A nanobody against the molecular chaperone Tir

This site on the Burkholderiaceae chaperone Tir mixes greasy side chains with amides, charges and exposed backbone. A binder has to bury nonpolar surface without stranding polar groups. All structures and outcomes here are computed rather than measured, and real binding may differ.

Target: MNVSKGFKDAFDRLIGEFGASIGIPDLEFDEDGLCHIRIDDSYPITFRRDDERYRLSTIGLISDSLPASLDSDFVHDILVANIAPLREDGPAIGVEPTSGTVVLYRNVPLSNLDMHSFQQMLGNFIELQKSWVDRFLEQPFRAV

Starting nanobody: EVQLVESGGGLVQAGGSLRLSCVASGIDDKYGLMAWYRQPPGNERDWVATILASFTNYADSVKGRFTVSRDNAKNTLYLQMNSLEPEDTATYYCWDDQNKIWGQGTLVTVSS

Modelled complex:
């Protein structure tokens, strides 16, 4: 968060308009440039503003931890799933190295986002996040 | 052309249930944000519930009693209303945020 205080910028306008449309009229980025949402039975999502690169990061929780042992076919599927984002700037799945949390993440230049394209991006992200959560829950061997 | 048509309203006794439908036509965006609003007689239009993919949120006054859902194959938004109270009496409107359009509304009357 490195913008001038008291001045609403394009990040703030996007998040504020979204918040209004979902019934949270005071939705905003915190001091660290993060905006957390988790409403009812929805999966946790964090938006991060990146002022240096002028992009919005969307980060979705998939699992609190990486299981100690994963089926090799599942590992293969994770690796394959990340190839398309390299070609098409799509969401990718990874492990946050400090916490060990499995996350889905996507970076989009803010110049490419208005409320229409934001909703399309977020809807796709939410569905993919739910799909990965379900797949991790279905793993026959879980971390101990 | 985008059009929203609500149905399912009617007269119901307190404690009863109704399911509202909003059939959307002409919408080609896969992940449009949609919402339900209601306008009690003589009052302003109030937000009720929002849905975007599996993400949902509800006004405090309806949490636990109302459920919003969406059937993309039928292009239909639903509002399941349970444990209805006289204070839920209103015209219910469907909202499509992508195209900024309202439906015509469907009247729900909850009698004591």
């Amino acid at each position: 968060m490195n913008v001038s205080k008291g001045f609403k910028d394009a990040f703030d306008r996007l998040i504020g308009e979204f918040g209004a449309s979902i019934g949270i009229p005071d939705l905003e980025f915190d001091e660290d440039g993060l905006c957390h949402i988790r409403i009812d039975d929805s999966y946790p999502i964090t938006f991060r503003r990146d002022d240096e690169r002028y992009r919005l990061s969307t980060i979705g929780l998939i699992s609190d931890s990486l299981p100690a042992s994963l089926d090799s076919d599942f590992v293969h599927d994770i690796l394959v799933a990340n190839i398309a984002p390299l070609r098409e700037d799509g969401p990718a799945i990874g492990v946050e190295p400090t916490s060990g949390t499995v996350v889905l993440y996507r970076n989009v230049p803010l110049s490419n986002l208005d409320m229409h394209s934001f909703q399309q991006m977020l809807g796709n992200f939410i569905e993919l996040q739910k799909s990965w959560v379900d797949r991790f829950l279905e793993q026959p061997f879980r971390a101990v | 052309e985008v059009q929203l048509v609500e149905s399912g309203g009617g007269l119901v006794q307190a404690g009863g249930s109704l399911r509202l439908s909003c059939v959307a036509s002409g919408i080609d965006d896969k992940y449009g944000l949609m919402a339900w609003y209601r306008q009690p007689p003589g009052n302003e239009r109030d937000w009720v519930a929002t849905i975007l993919a599996s993400f949902t949120n509800y006004a405090d006054s309806v949490k636990g009693r109302f459920t919003v859902s969406r059937d993309n194959a039928k292009n239909t938004l639903y509002l399941q209303m349970n444990s209805l109270e006289p204070e839920d009496t209103a015209t219910y409107y469907c909202w499509d945020d992508q195209n900024k359009i309202w439906g015509q509304g469907t009247l729900v009357t909850v009698s004591s």

Numbering is sequential along each chain, with no antibody scheme. Swaps are always in the binder, and the contact partners named belong to the target. Each step modifies the running best, initially the starting nanobody.

The first step pairs p.Tyr31Leu with p.Gln98Asp. In CDR1, Tyr31 lies along the target helix from Gln120 to Glu127 and hydrogen-bonds to both; in CDR3, Gln98 bonds to His116 and Gln119. With these swaps, the predicted complex is far less stable. No reliable binding mode emerges, so the contacts cannot assign blame.

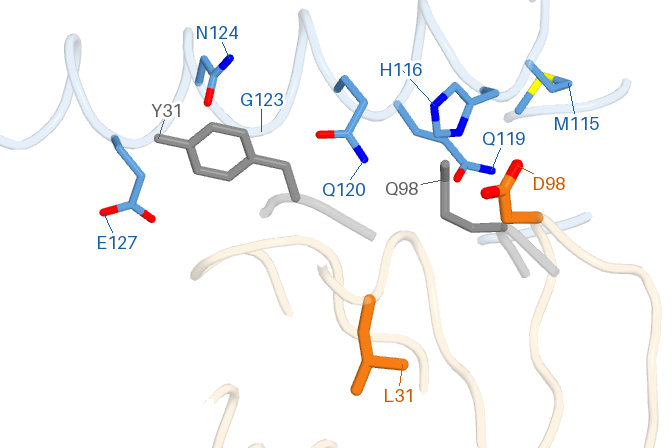
p.Gln98Asp and p.Tyr31Leu near target His116, Gln120 and Glu127, with old side chains gray, new ones orange and the target blue. In every panel, a dashed line is a polar contact in that particular model; only those that persist from model to model count as bonds in the text.

Next, p.Tyr31Leu and p.Gln98Asp are joined by p.Ala53Ser, at a CDR2 residue resting against target Gly123 and Ile126. The trio strongly disfavors predicted binding. Ser53 bonds to Glu127 and Asp98 keeps His116, but Leu31 finds no lasting partner, suggesting that leucine cannot replace the ring's broad face.

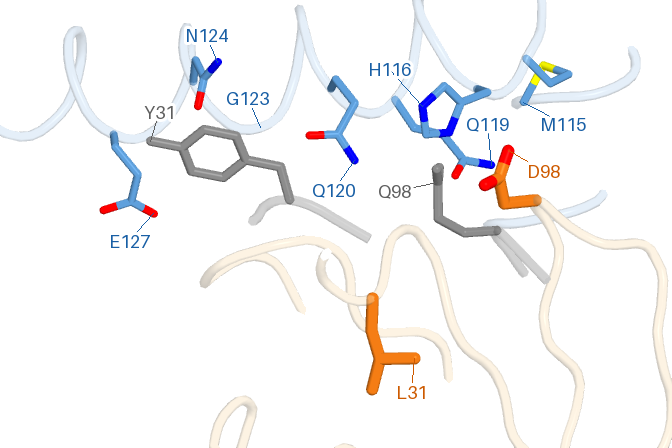
p.Gln98Asp and p.Tyr31Leu near target His116, Gln119, Gln120 and Glu127.

The same positions, with the same helix contacts, now take p.Tyr31Phe, p.Ala53Ser and p.Gln98Asn. The modelled hold is about as tight as before, and the running best stays. Asn98 keeps only His116, while Phe31 preserves the packing without the Glu127 hydrogen bond. The ring probably matters more than its hydroxyl.

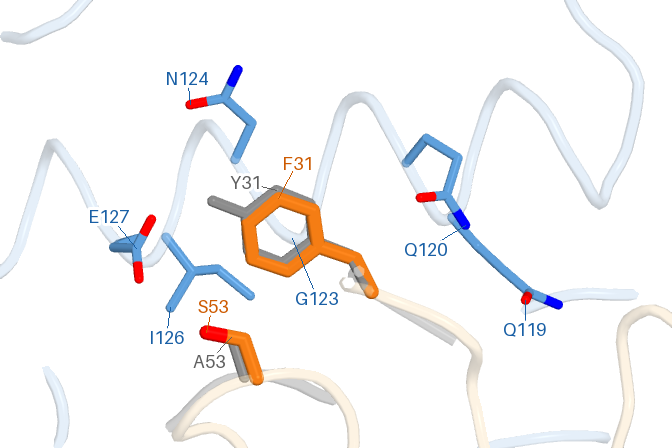
p.Tyr31Phe and p.Ala53Ser beside target Gly123, Ile126 and Glu127.

Another step combines p.Tyr31Leu, at the helix-facing ring, with p.Phe55Met, where the CDR2 phenylalanine contacts target Ile22, Ile39, Ser42 and Ile126. This binder is expected to underperform the running best. Leu31 again disengages and Met55 keeps only Ile22 and Ile39; either loss could contribute.

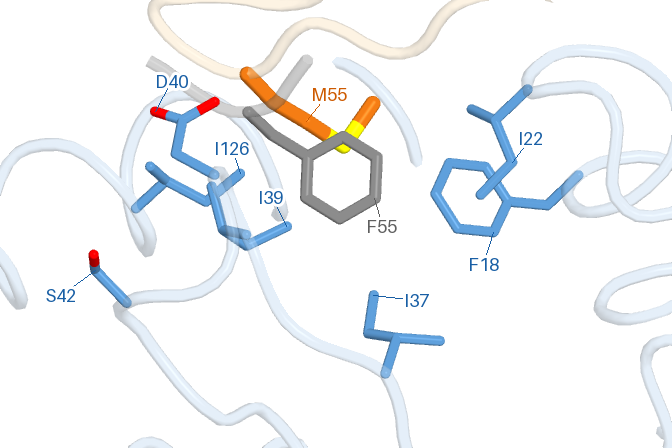
p.Phe55Met among target Ile22, Ile39, Ser42 and Ile126.

Then p.Phe55Leu, in that isoleucine patch, accompanies p.Leu33Ser. Leu33 of CDR1 sits against target Ser21 and Gln119. The variant is predicted to associate much less readily. Ser33 bonds to the Ser21 backbone but gives up the packing, and Leu55 misses Ile126. The new bond seemingly cannot repay the lost nonpolar contact.

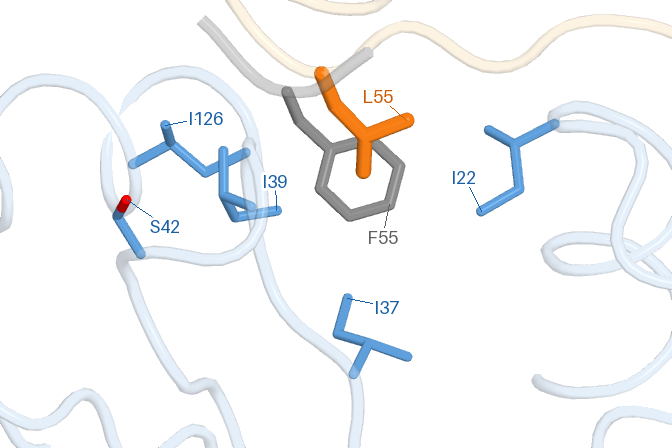
p.Phe55Leu near target Ile22, Ile39 and Ile126.

The swaps p.Tyr31Thr, p.Tyr58Arg and p.Asp97Gly alter the helix-facing ring, a CDR2 residue with no regular partner, and a CDR3 hydrogen bond to target Gln119. The model returns severely impaired binding. It cannot place the binder reliably, leaving the cause unresolved.

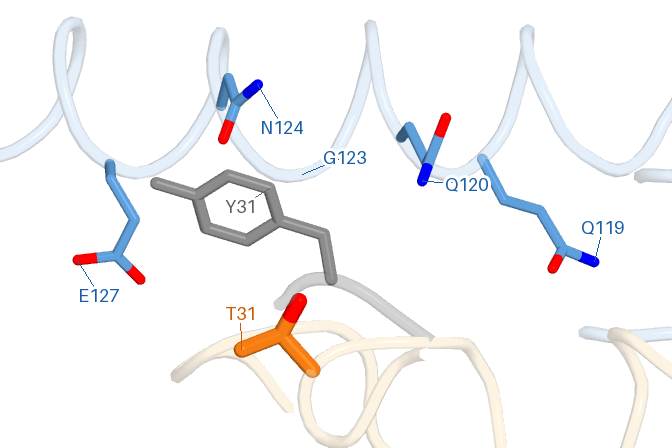
p.Tyr31Thr beside target Gln120, Gly123, Asn124 and Glu127.

Now p.Ala53Ser and p.Phe55Leu come together, at residues that both touch target Ile126. Given this pair, the predicted complex is more stable, and it becomes the running best. Ser53 retains Gly123 and Ile126, while Leu55 contacts Ile39 and Ile126. Leucine may fit neatly between the isoleucines, but neither swap is isolated.

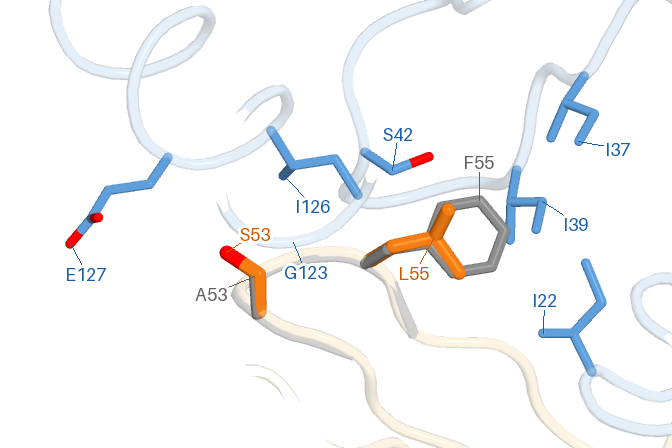
p.Phe55Leu and p.Ala53Ser near target Ile39, Gly123 and Ile126.

In CDR1, p.Asp28Thr changes a residue without a stable partner, and p.Gly32Leu one that grazes target Gln119 and Gln120. The pair favors predicted binding and is carried forward. Neither new side chain engages the target, yet binder Tyr31 gains a bond to Asn124, Leu52 reaches Ile126, and Asp97 bonds to Ser21. A change in loop shape may be responsible.

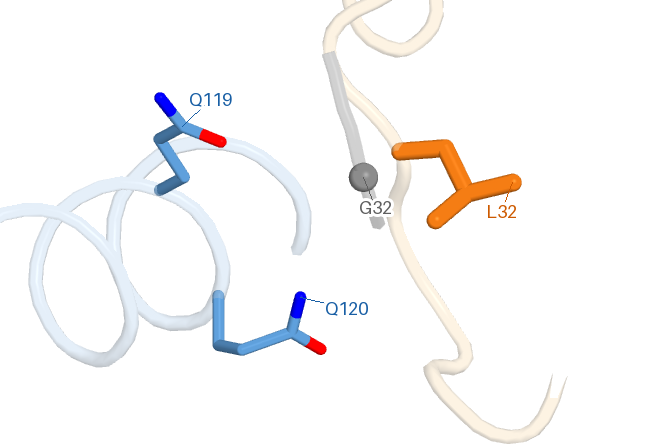
p.Gly32Leu near target Gln119 and Gln120.

The following step makes p.Lys30Pro, p.Thr56Ile and p.Gln98Asp. Lys30 brushes target Gln120, Thr56 brushes Ile39, and Gln98 now engages His116, Gln119 and Gln120. The computed hold is essentially unchanged, so the running best stands. Pro30 is disengaged, Ile56 stays peripheral and Asp98 keeps only His116. A new salt bridge from binder Lys100 to target Glu17 may offset the lost bonds.

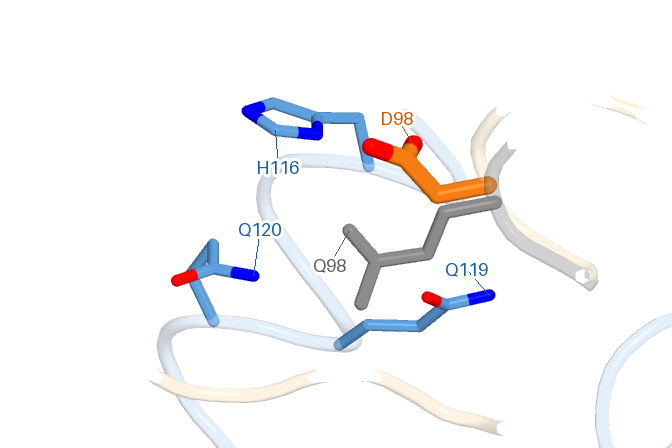
p.Gln98Asp beside target His116, Gln119 and Gln120.

At the same helix contact, p.Gln98Asp is paired with p.Asn99Arg, whose asparagine has no consistent partner. The binder is expected to track the running best closely, and is not kept. Asp98 bonds to His116 while binder Asp29 loses its own bond there, plausibly an even trade. Arg99 stays unengaged.

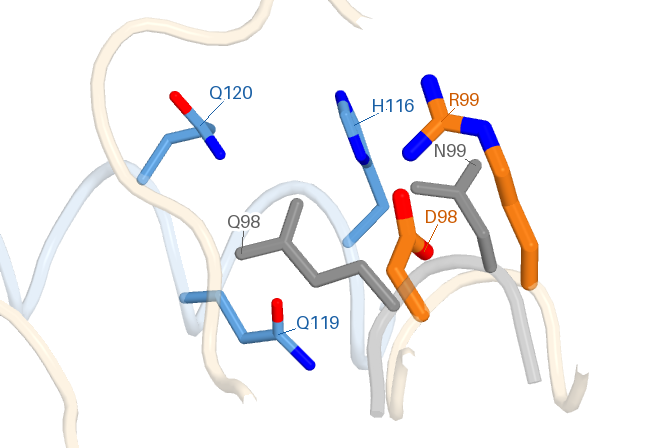
p.Gln98Asp and p.Asn99Arg, shown with target His116, Gln119 and Gln120.

Next come p.Leu33Ala and p.Leu52Ile. Leu33 contacts target Phe18, Ser21 and Gln119, and Leu52 of CDR2 covers Leu122, Gly123 and Ile126. Predicted association is far weaker. Ala33 offers only a backbone bond to Gln119, and Ile52 merely skims the surface. Shortening one side chain and moving the other's branch probably loosens the nonpolar core.

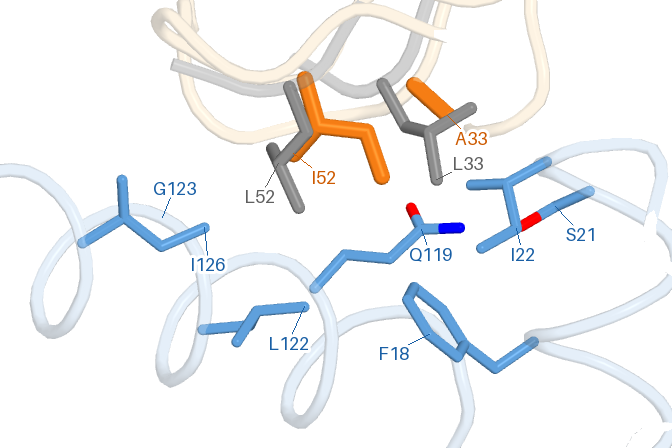
p.Leu52Ile and p.Leu33Ala near target Phe18, Ser21, Leu122 and Ile126.

The swaps p.Asp29Thr and p.Tyr31Asn replace an aspartate touching target His116 and Gln120 and the ring that now bonds to Asn124 and Glu127. Modelled binding is badly impaired. Thr29 disengages; Asn31 keeps much of the helix contact but loses Glu127. An amide may be too small a substitute, though both swaps could contribute.

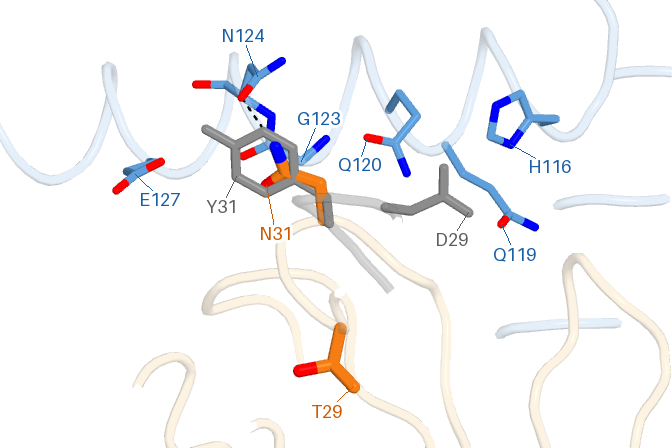
p.Tyr31Asn and p.Asp29Thr near target His116, Gln120, Asn124 and Glu127.

Then p.Asp29Thr joins p.Leu33Asn and p.Ser54Trp, altering the His116 contact, the leucine against Phe18, and a serine at the edge of Ile126 and Lys130. The complex is predicted to be much less stable. No dependable arrangement is found, so a polar residue in the core and added bulk at the rim remain only suspects.

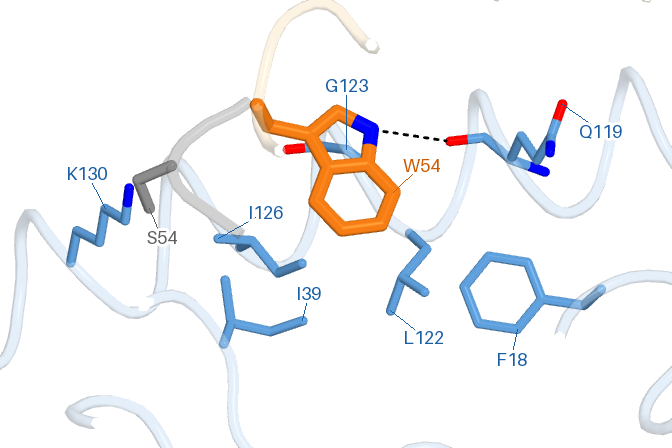
p.Ser54Trp near target Ile39, Ile126 and Lys130.

Another step combines p.Thr56Ile, p.Gln98Asp and p.Asn99Arg, at the residue skirting target Ile39, the glutamine on His116, Gln119 and Gln120, and its unengaged neighbor. The set favors predicted binding and becomes the running best. Ile56 lightly meets Ile39, Asp40 and Ser42, Asp98 bonds to His116, and binder Thr50 settles against Ser21. Arg99 has no lasting partner. These small shifts do not clearly explain the gain.

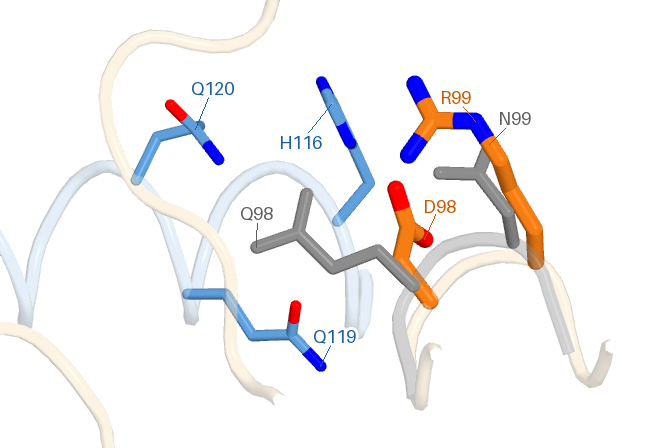
p.Gln98Asp and p.Asn99Arg near target His116, Gln119 and Gln120.

In CDR2, p.Ser53Gly, p.Ser54Gly and p.Leu55Asn replace residues that contact target Gly123, Ile126 and Ile39, Ser54 touching the target only lightly. The predicted hold is far looser. Asn55 hydrogen-bonds to Asp40 and the Gly53 backbone to Lys130, but the loop's packing is gone. Exposed polar bonds likely repay little of that, and glycines may add flexibility.

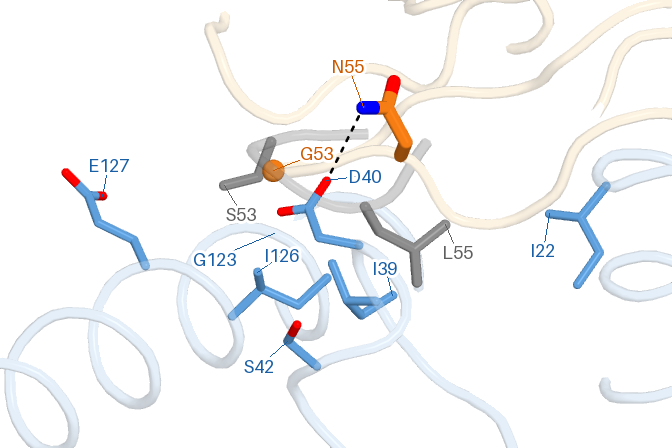
p.Leu55Asn and p.Ser53Gly near target Ile39, Asp40 and Ile126.

The swaps p.Asp29Ser, p.Leu55Ala and p.Lys100Ala trim a now marginal contact with target His116 and Gln120, the leucine between Ile39 and Ile126, and the lysine paired with Glu17. This binder is expected to fall far short of the running best. Ala55 keeps only Ile126, and Ser29 and Ala100 are disengaged. Lost packing and the lost salt bridge may both matter.

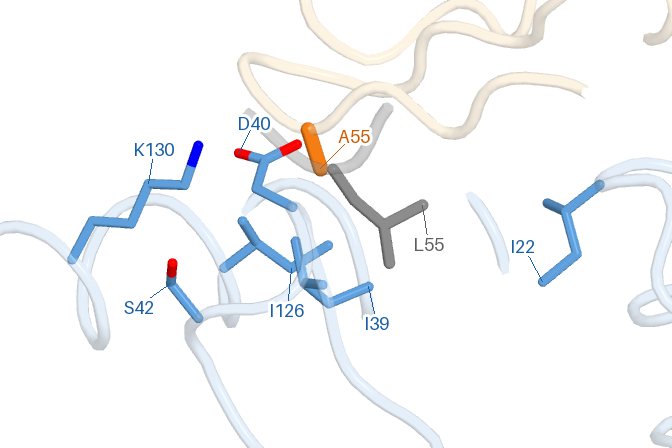
p.Leu55Ala near target Ile22, Ile39 and Ile126.

Next, p.Leu52Met and p.Ser53Asp change the neighbors covering target Gly123 and Ile126. The variant associates much less readily in the model. Met52 shifts to Gln119 and Leu122, and Asp53 sits close to Glu127. Repulsion between the carboxylates and the uncovering of Ile126 are plausible causes.

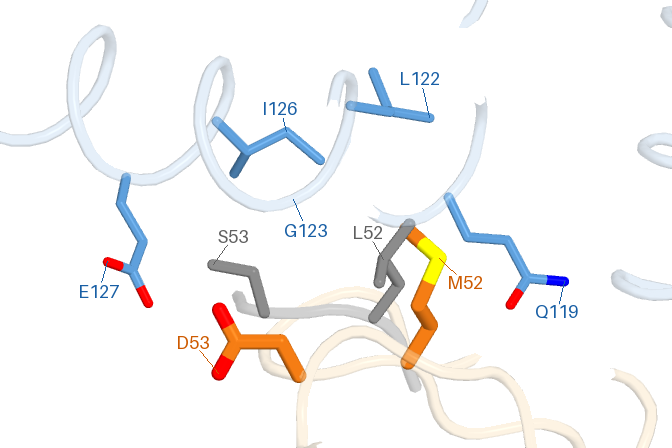
p.Leu52Met and p.Ser53Asp beside target Leu122, Ile126 and Glu127.

The pair p.Tyr31Thr and p.Asn57Trp replaces the helix-facing ring and a CDR2 asparagine that touches target Ile39 and bonds to the Ile22 backbone. The model predicts greatly impaired binding. Without a trustworthy placement, the two effects cannot be separated.

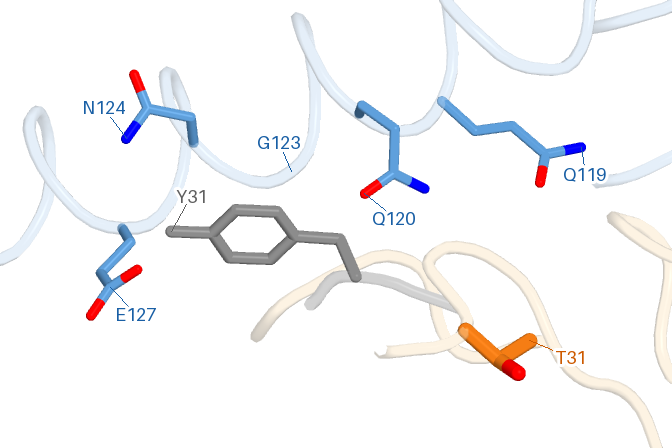
p.Tyr31Thr laid onto the earlier design's pose, near target Gln120, Asn124 and Glu127.

The best design overall carries p.Asp28Thr, p.Gly32Leu, p.Ala53Ser, p.Phe55Leu, p.Thr56Ile, p.Gln98Asp and p.Asn99Arg. It is predicted to bind far better than the start, with a confidently modelled interface.

Final nanobody: EVQLVESGGGLVQAGGSLRLSCVASGITDKYLLMAWYRQPPGNERDWVATILSSLINYADSVKGRFTVSRDNAKNTLYLQMNSLEPEDTATYYCWDDDRKIWGQGTLVTVSS

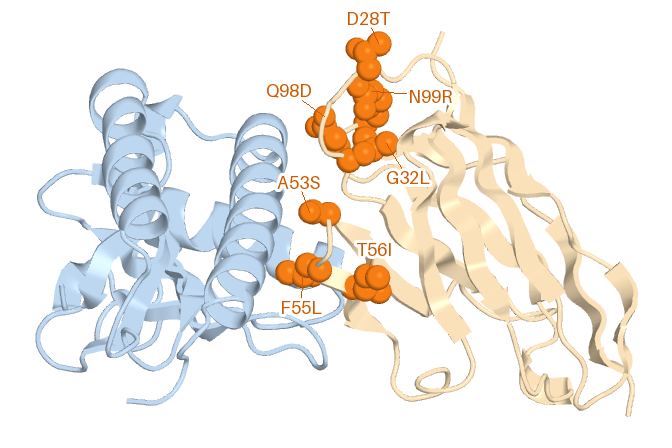
The final complex, target pale blue and binder pale orange, with side chains that differ from the start as orange spheres.

The predictions favor an aromatic ring at binder position 31, lying along the target helix from Gln120 to Glu127. They favor leucines at 33, 52 and 55, covering target Phe18, Leu122, Ile126 and Ile39, with a small uncharged residue at 53 against Gly123. Binder Trp47, Thr50 and Asn57 hold the target's Ser21 to Gly23 stretch, the latter two through hydrogen bonds to its backbone. Around this core, binder Asp97 bonds to Ser21 and Gln119, Asp98 to His116, and Lys63 and Lys100 pair with target Asp40 and Glu17.

Because every step combines swaps, these preferences are inferences. The predictions argue against removing the ring at 31, making the core leucines small or polar, and placing an acid at 53 beside target Glu127. On this surface, extra hydrogen bonds do not appear to make up for lost nonpolar packing.